User: What chemical problem does this site on HU, the bacterial DNA-binding protein, pose for a 76-residue minibinder?

Target: MVNQFLETVEKTLLNGDSVQFVGWGTFEVKERAARTGINPQTKKEIKIPAKKVVKFKVGKKLADSVAEGK

Starting binder: SPLLLPPSSLDEALEMIVMIFDRLPEYMPRRNRRAYRRAVRRAPPGRAGRRRAGRELVREIARAEEEEEEEEEEDQ

Predicted complex (target, then binder):
Amino acid sequence: MVNQFLETVEKTLLNGDSVQFVGWGTFEVKERAARTGINPQTKKEIKIPAKKVVKFKVGKKLADSVAEGK
Amino acid sequence: SPLLLPPSSLDEALEMIVMIFDRLPEYMPRRNRRAYRRAVRRAPPGRAGRRRAGRELVREIARAEEEEEEEEEEDQ
């Protein structure tokens, strides 16, 4: 049953959508655009595909709670 | 409360964050993925260990966000 919740979060993020946990934080998806590079040794063009990156934005309540251990 | 609800406590939030990182490591920023691996390696197994790992991970993520605000990352 816990796996269904995690699967839903995973699918949402992989679709590019954010998942907000009000009071704790937000998982956001950013995309790095596809780009072209060059291998300096072979001088051949390299295609670097677009990539999804999942960032977790820590909410203030959560950040404060974990900082209290100091 | 059903297990399908989002986290309602600090401990549940910490555990959930670790489990999401565990499912999606290839999509996490490199700095956060390293912090995740270190936190998990240092923690004991089990739920209490996951909570401890979650605290360390969240601290590192929050720190990274503050540093990114300075926009020092000039990777090319």

Reply: The site mixes aromatic and aliphatic side chains with charged ones and exposed strand backbone, so a binder must cover greasy surface while satisfying the polar groups beside it. All structures and binding effects here are computed; no binder has been made or measured. Each step modifies the incumbent, the best design so far.

User: Is R55A+Q76E worth synthesizing for tighter binding?

Reply: Probably not; predicted binding looks unchanged. In the binder's third helix, A55 touches target V66 as arginine does, suggesting that the long side chain is dispensable. Position 76, at the tail, has no lasting contact either way.

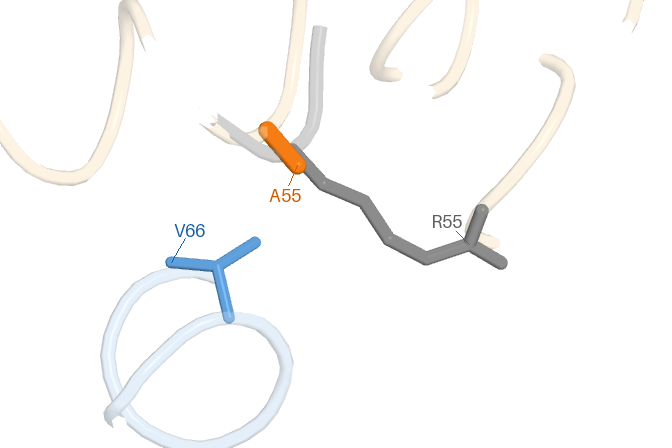
R55A beside target V66, with the old side chain gray, the new one orange and target residues blue. These views use one predicted model apiece and draw its polar contacts as dashes; the discussion ignores those that don't recur across predictions.

User: Is binding preserved with M16L+L24T?

Reply: No, it is predicted to fall. In the first helix, L16 keeps target F5 but loses target F21. In the following loop, T24 keeps target E10 but loses target L13 and L14. Both substitutions shorten the binder's reach into hydrophobic surface, so either could be responsible.

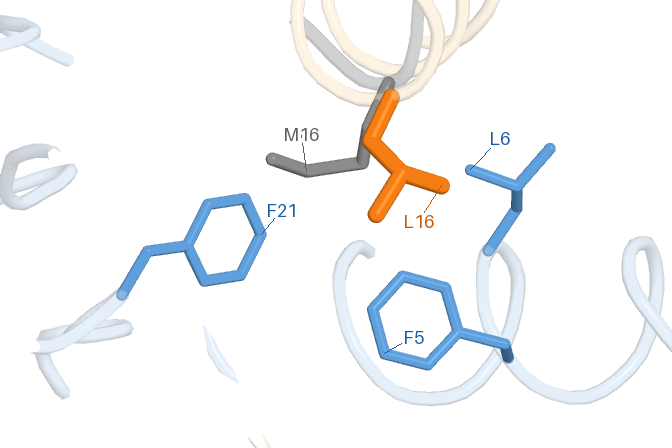
M16L with target F5, L6 and F21.

User: Does F21Y+P25Y bind less well than the incumbent?

Reply: No, just as well in the prediction. The binder's Y21 keeps an aromatic ring against target F27 and adds target F56, with no evident benefit. Loop position 25 stays off the interface.

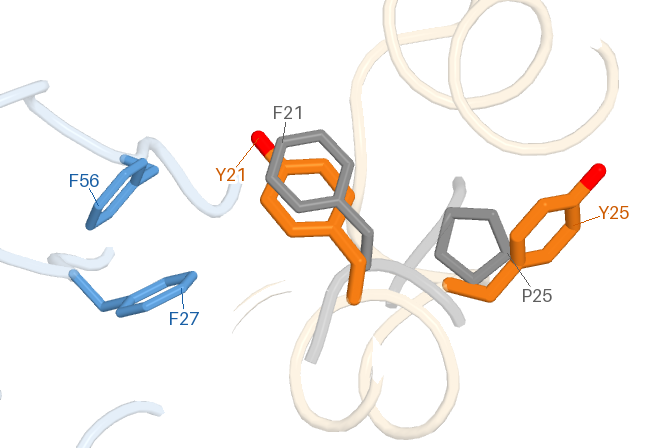
F21Y+P25Y with target F27 and F56.

User: Would L14V+E65V be worth making?

Reply: No, it is predicted to bind worse. Binder L14 grazes target L62 and V66, valine only L62, and position 65 loses target K57. The pose moves, and the salt bridge from binder R23 to target E10 disappears. Valine suits helices poorly, which may matter at either position.

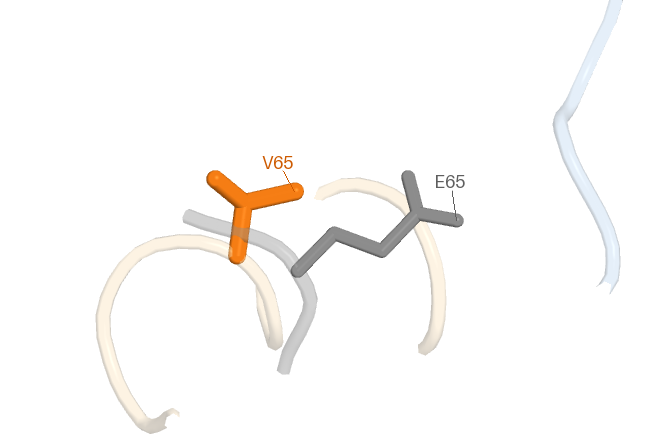
E65V, with the old binder laid onto the new pose and no target residue near enough to draw.

User: Does binding survive M19Y+P29D?

Reply: Yes, the prediction leaves it essentially intact. Binder Y19 covers target L6 as methionine does. In the loop, D29 trades target V53 for K55 and a backbone hydrogen bond with target V54, while binder Y27 loses its packing against V54. These changes may offset each other.

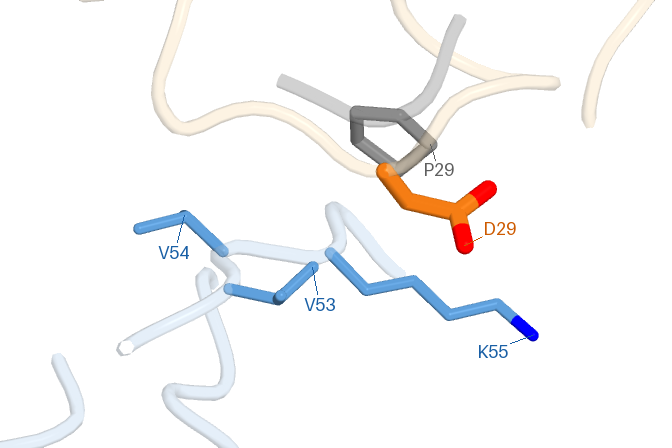
P29D with target V53, V54 and K55.

User: Is M28A+E65D a weaker binder than the incumbent?

Reply: Yes, it is predicted to be weaker. Binder M28 rests against target V54, whereas alanine only brushes V53 and V54. D65 exchanges contact with target K57 for a salt bridge to target K55. Lost hydrophobic cover is a plausible cause, though the substitutions are not separated.

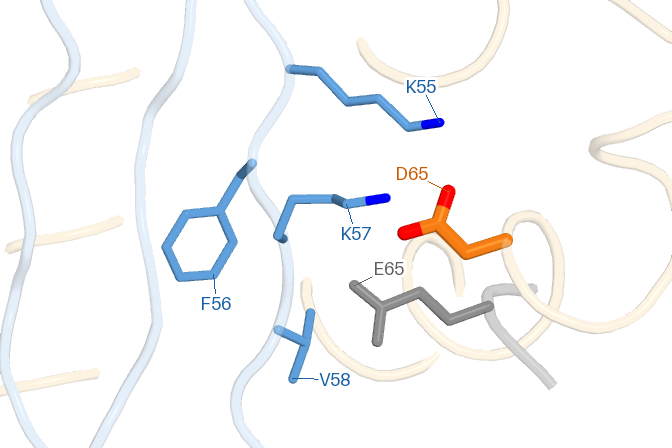
E65D with target K55, F56, K57 and V58.

User: Should I synthesize P7W+R23K for tighter binding?

Reply: Probably not; computed binding is about the same. Binder position 7 gives up target F21 and W24, although neighboring S8 takes over the backbone hydrogen bond to W24. K23 still touches target L6 but lacks the salt bridge to target E10, so that bridge appears dispensable.

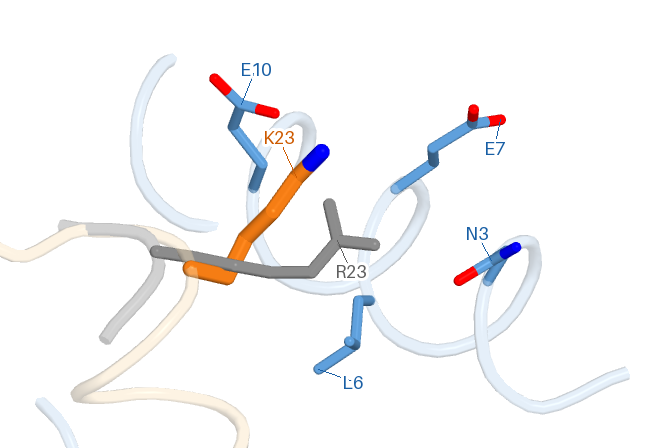
R23K with target N3, L6, E7 and E10.

User: Is binding retained with A13R+I17M?

Reply: No, predicted binding drops sharply, and no reliable pose emerges. In the incumbent's first helix, A13 faces target W24 and I17 meets target F27 and F56. A bulky charge or a more flexible chain could disturb this aromatic patch, but there are no new contacts to interpret.

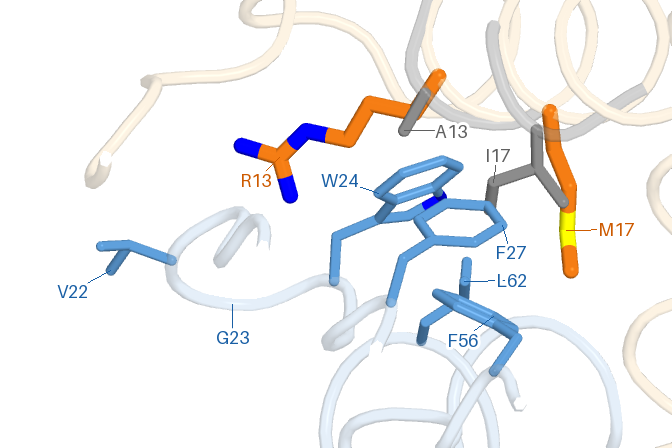
I17M+A13R with target V22, G23, W24, F27, F56 and L62.

User: Does I20K+R59F bind less well?

Reply: Yes, far less well by prediction, with no trustworthy placement. Binder I20 sits among target V9, F21 and F27, where burying lysine's charge should be costly. Binder R59 touches target V66 and hydrogen-bonds to its backbone, which phenylalanine's side chain cannot do. Both may contribute.

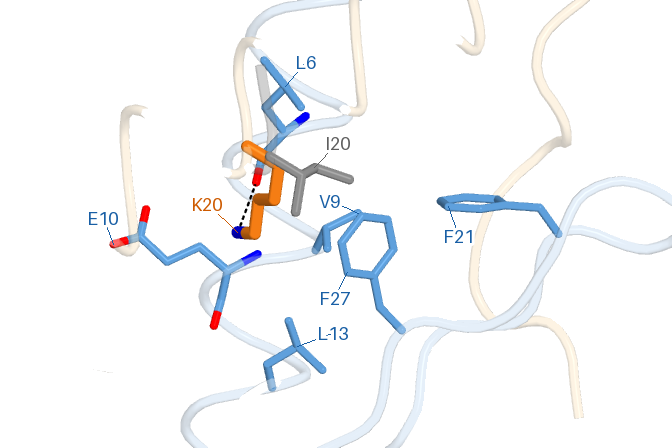
I20K with target L6, V9, E10, L13, F21 and F27.

User: Is A13R+R59E worth synthesizing?

Reply: No, it is expected to bind worse. Binder R13 touches target W24 and hydrogen-bonds to the backbone of target G23, but binder P7 and M16 lose target F21. E59 swaps the hydrogen bond to target V66 for a salt bridge with target K70. The new polar contacts may not repay the disturbed packing.

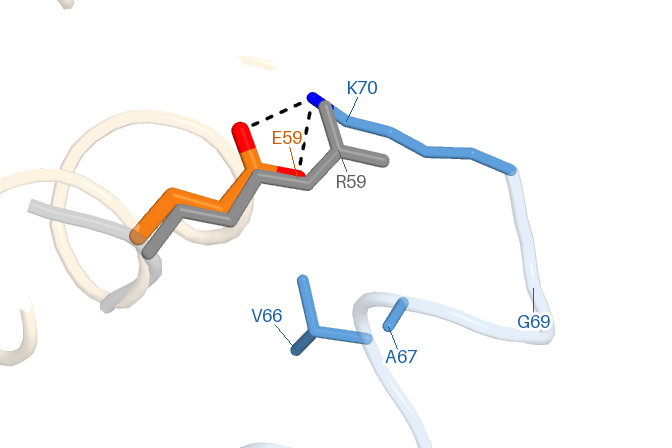
R59E with target V66, A67, G69 and K70.

User: Is binding preserved with I20V+P29S?

Reply: Yes, essentially, according to the prediction. Binder V20 loses target F21 but keeps target V9 and F27, suggesting that a smaller residue is tolerated if it remains nonpolar. S29, like aspartate earlier, trades target V53 for a backbone hydrogen bond with target V54.

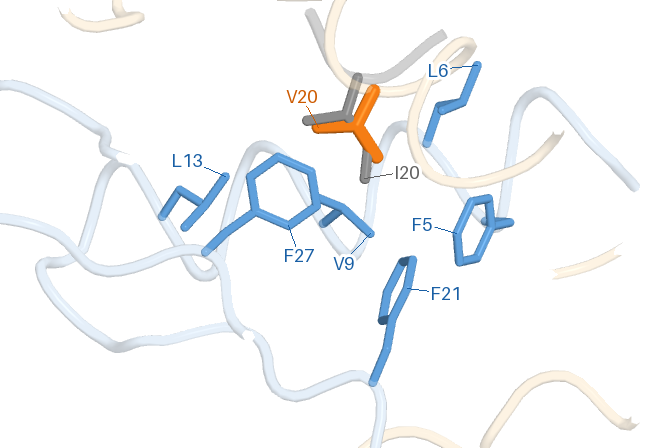
I20V with target F5, L6, V9, L13, F21 and F27.

User: Does A13L+E69M bind less well than the incumbent?

Reply: No, it is predicted to bind better and becomes the incumbent. Where alanine touches only target W24, binder L13 also reaches target F21 and L62, plausibly filling hydrophobic space without arginine's charge. Position 69 has no lasting contact before or after, so leucine is the likelier contributor, though it is not tested alone.

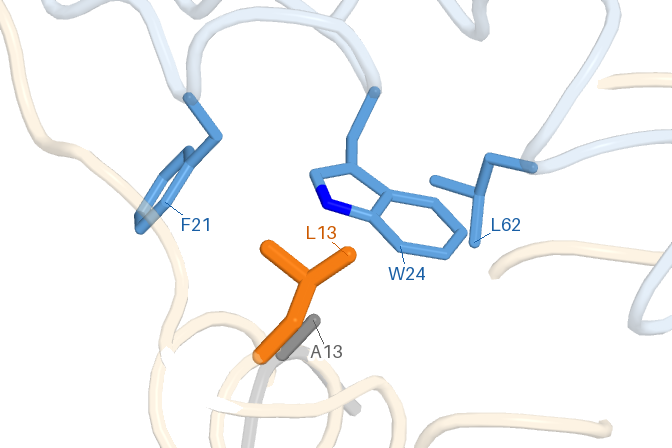
A13L with target F21, W24 and L62.

User: Would L3H+I17M be worth making?

Reply: No, predicted binding is worse. The incumbent's L3 lies in a short strand, hydrogen-bonded to the backbone of target S18 and Q20 and nestled against target V9, T12 and V19. Histidine merely skims target M1, and neighboring strand contacts vanish. Binder M17 keeps target F27 and F56, so the lost strand pairing is the more visible suspect.

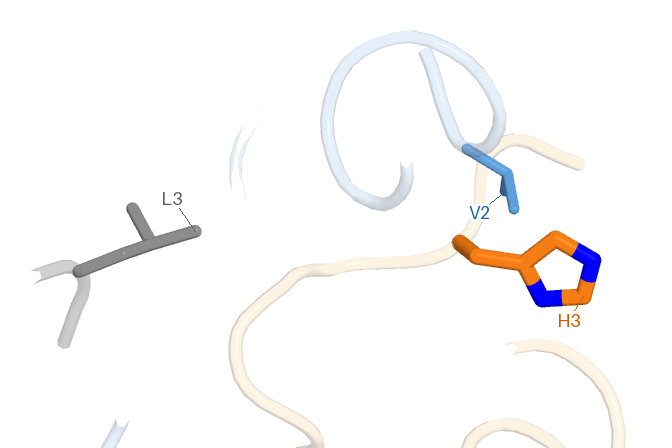
L3H near target V2, with the old binder laid onto the new pose.

User: Does binding hold up with P7K+R23M?

Reply: Yes, it is predicted to hold about level. Binder K7 leaves target F21 and W24 and approaches the like charge of target K61. M23 loses the salt bridge but lies along target L6, V9 and E10, so nonpolar contact may serve instead.

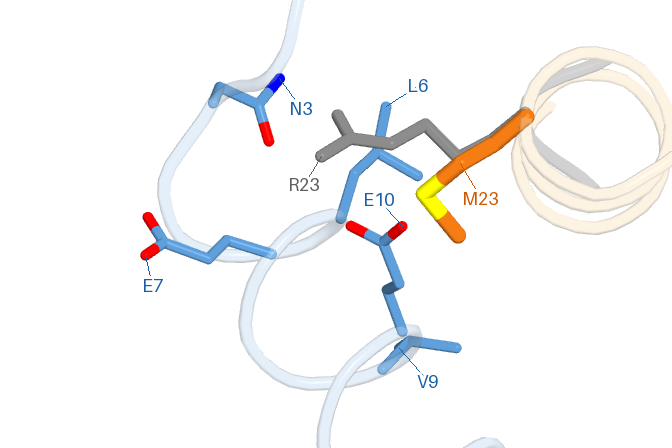
R23M with target N3, L6, E7, V9 and E10.

User: Is L13A+L24F weaker than the incumbent?

Reply: Yes, the prediction is weaker. Returning binder position 13 to alanine forfeits target F21 and L62. Binder L24, which in this incumbent touches only target E10, gains target L6 and V9 as phenylalanine, while part of the binder's strand pairing is lost. This fits a preference for leucine at 13 but leaves phenylalanine's own effect uncertain.

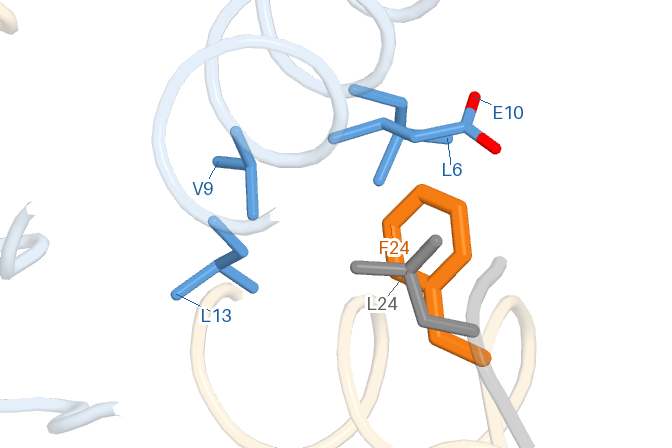
L24F with target L6, V9, E10 and L13.

User: Is L14R+I17Q worth synthesizing?

Reply: No, it is predicted to bind far worse, and no dependable pose is found. Binder L14 lightly touches target L62 and V66, and I17 lies against target F27 and F56. Placing a charge and an amide in these oily surroundings probably carries a desolvation cost, and may also unsettle the binder's fold.

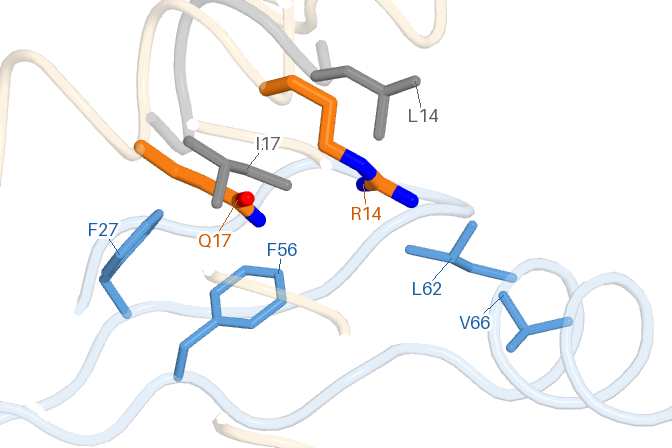
I17Q+L14R with target F27, F56, L62 and V66.

User: Is binding preserved with L10K+E65S?

Reply: Yes, computed binding is essentially preserved, although the pose moves. Like leucine, binder K10 covers target W24; it also reaches target L62 and hydrogen-bonds to target S65 and the K70 backbone. Its charged tip thus finds partners. Binder S65 drops glutamate's faint contacts with target F56, K57 and V58, apparently at little cost.

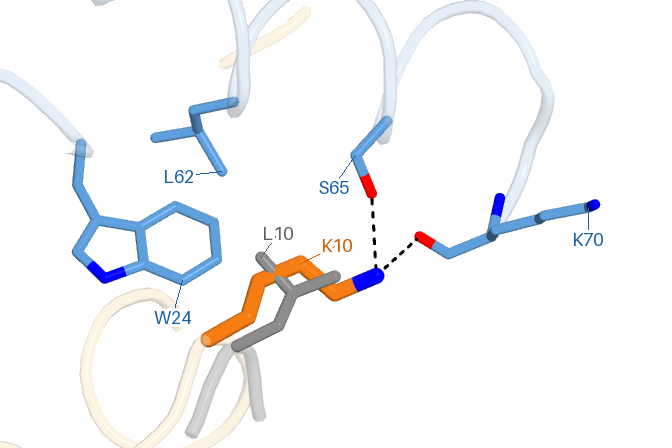
L10K with target W24, L62, S65 and K70.

User: Does L24M+N32Q bind less well than the incumbent?

Reply: No, it is predicted to bind better and becomes the incumbent. Binder M24 extends beyond target E10 to target L13 and L14, which neither threonine nor phenylalanine reaches. In the second helix, N32 has no lasting contact, but the longer Q32 touches target F56 and hydrogen-bonds to its backbone. Added reach could help at either position.

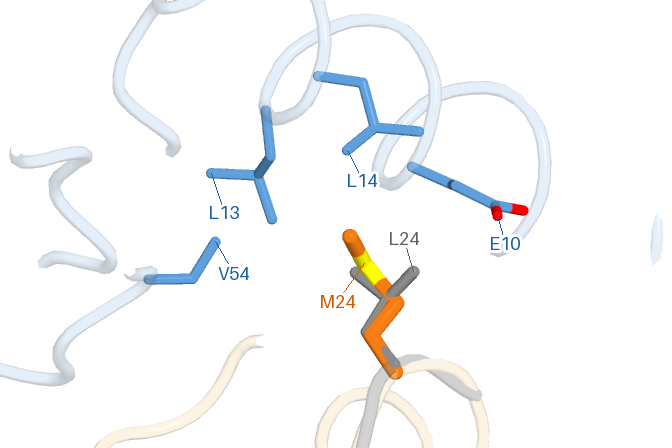
L24M with target E10, L13, L14 and V54.

User: Would R55D+I61L be worth making?

Reply: No, predicted binding is far worse. Binder D55 still touches target V66, and L61 still meets target F56 and V58. Elsewhere, binder L10, F21 and P29 lose target S65, F56 and K55, respectively, but the contacts do not explain so large a drop. Since alanine is tolerated at 55, losing arginine alone seems an unlikely cause.

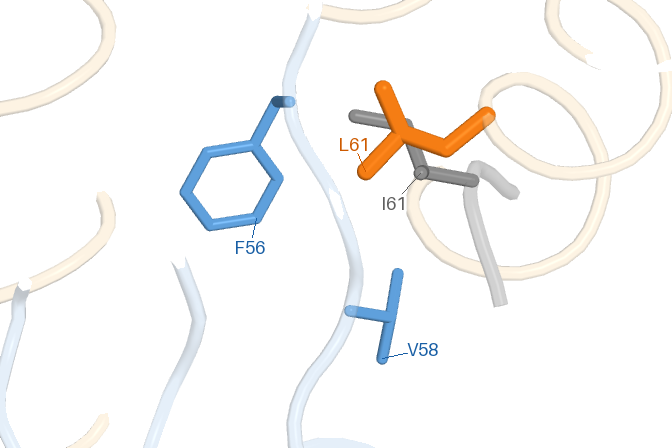
I61L with target F56 and V58.

User: Which design is best overall?

Reply: The one carrying A13L+E69M and L24M+N32Q, which is predicted to bind better than the start, with a confidently modelled interface.

Final binder: SPLLLPPSSLDELLEMIVMIFDRMPEYMPRRQRRAYRRAVRRAPPGRAGRRRAGRELVREIARAEEEEMEEEEEDQ

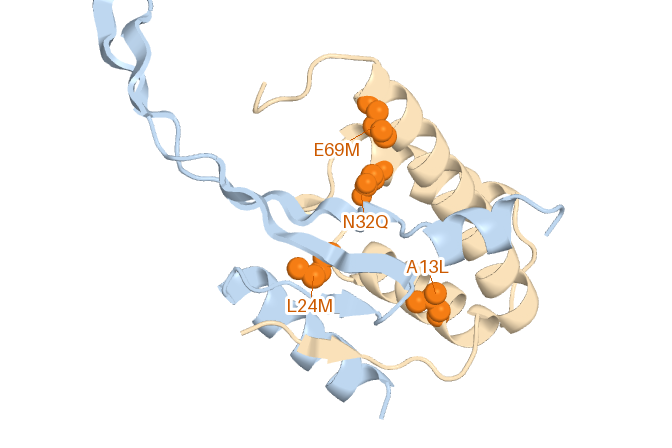
The final complex, with the target pale blue, the binder pale orange and side chains that differ from the start as orange spheres.

User: What does this target want from a binder?

Reply: The predictions favor a nonpolar first helix covering the target's aromatic residues: leucine at binder 13 against target F21, W24 and L62, methionine at 16, isoleucine at 17 against target F27 and F56, and isoleucine or valine at 20. They also favor retaining binder L3 in its paired strand, methionines at 24 and 28 near target L13, L14 and V54, and glutamine at 32 reaching the target F56 backbone. In the third helix, binder V58 and I61 cover the patch around target V58, and binder R59 bonds to the target V66 backbone. Binder positions 7, 10, 19, 23 and 29 appear more permissive.

Because substitutions come in pairs, individual preferences remain inferences. The predictions argue against charged or polar side chains at binder 13, 14, 17 and 20, against small residues at 24 and 28, against combining D55 with L61, and against giving up hydrophobic packing for a salt bridge.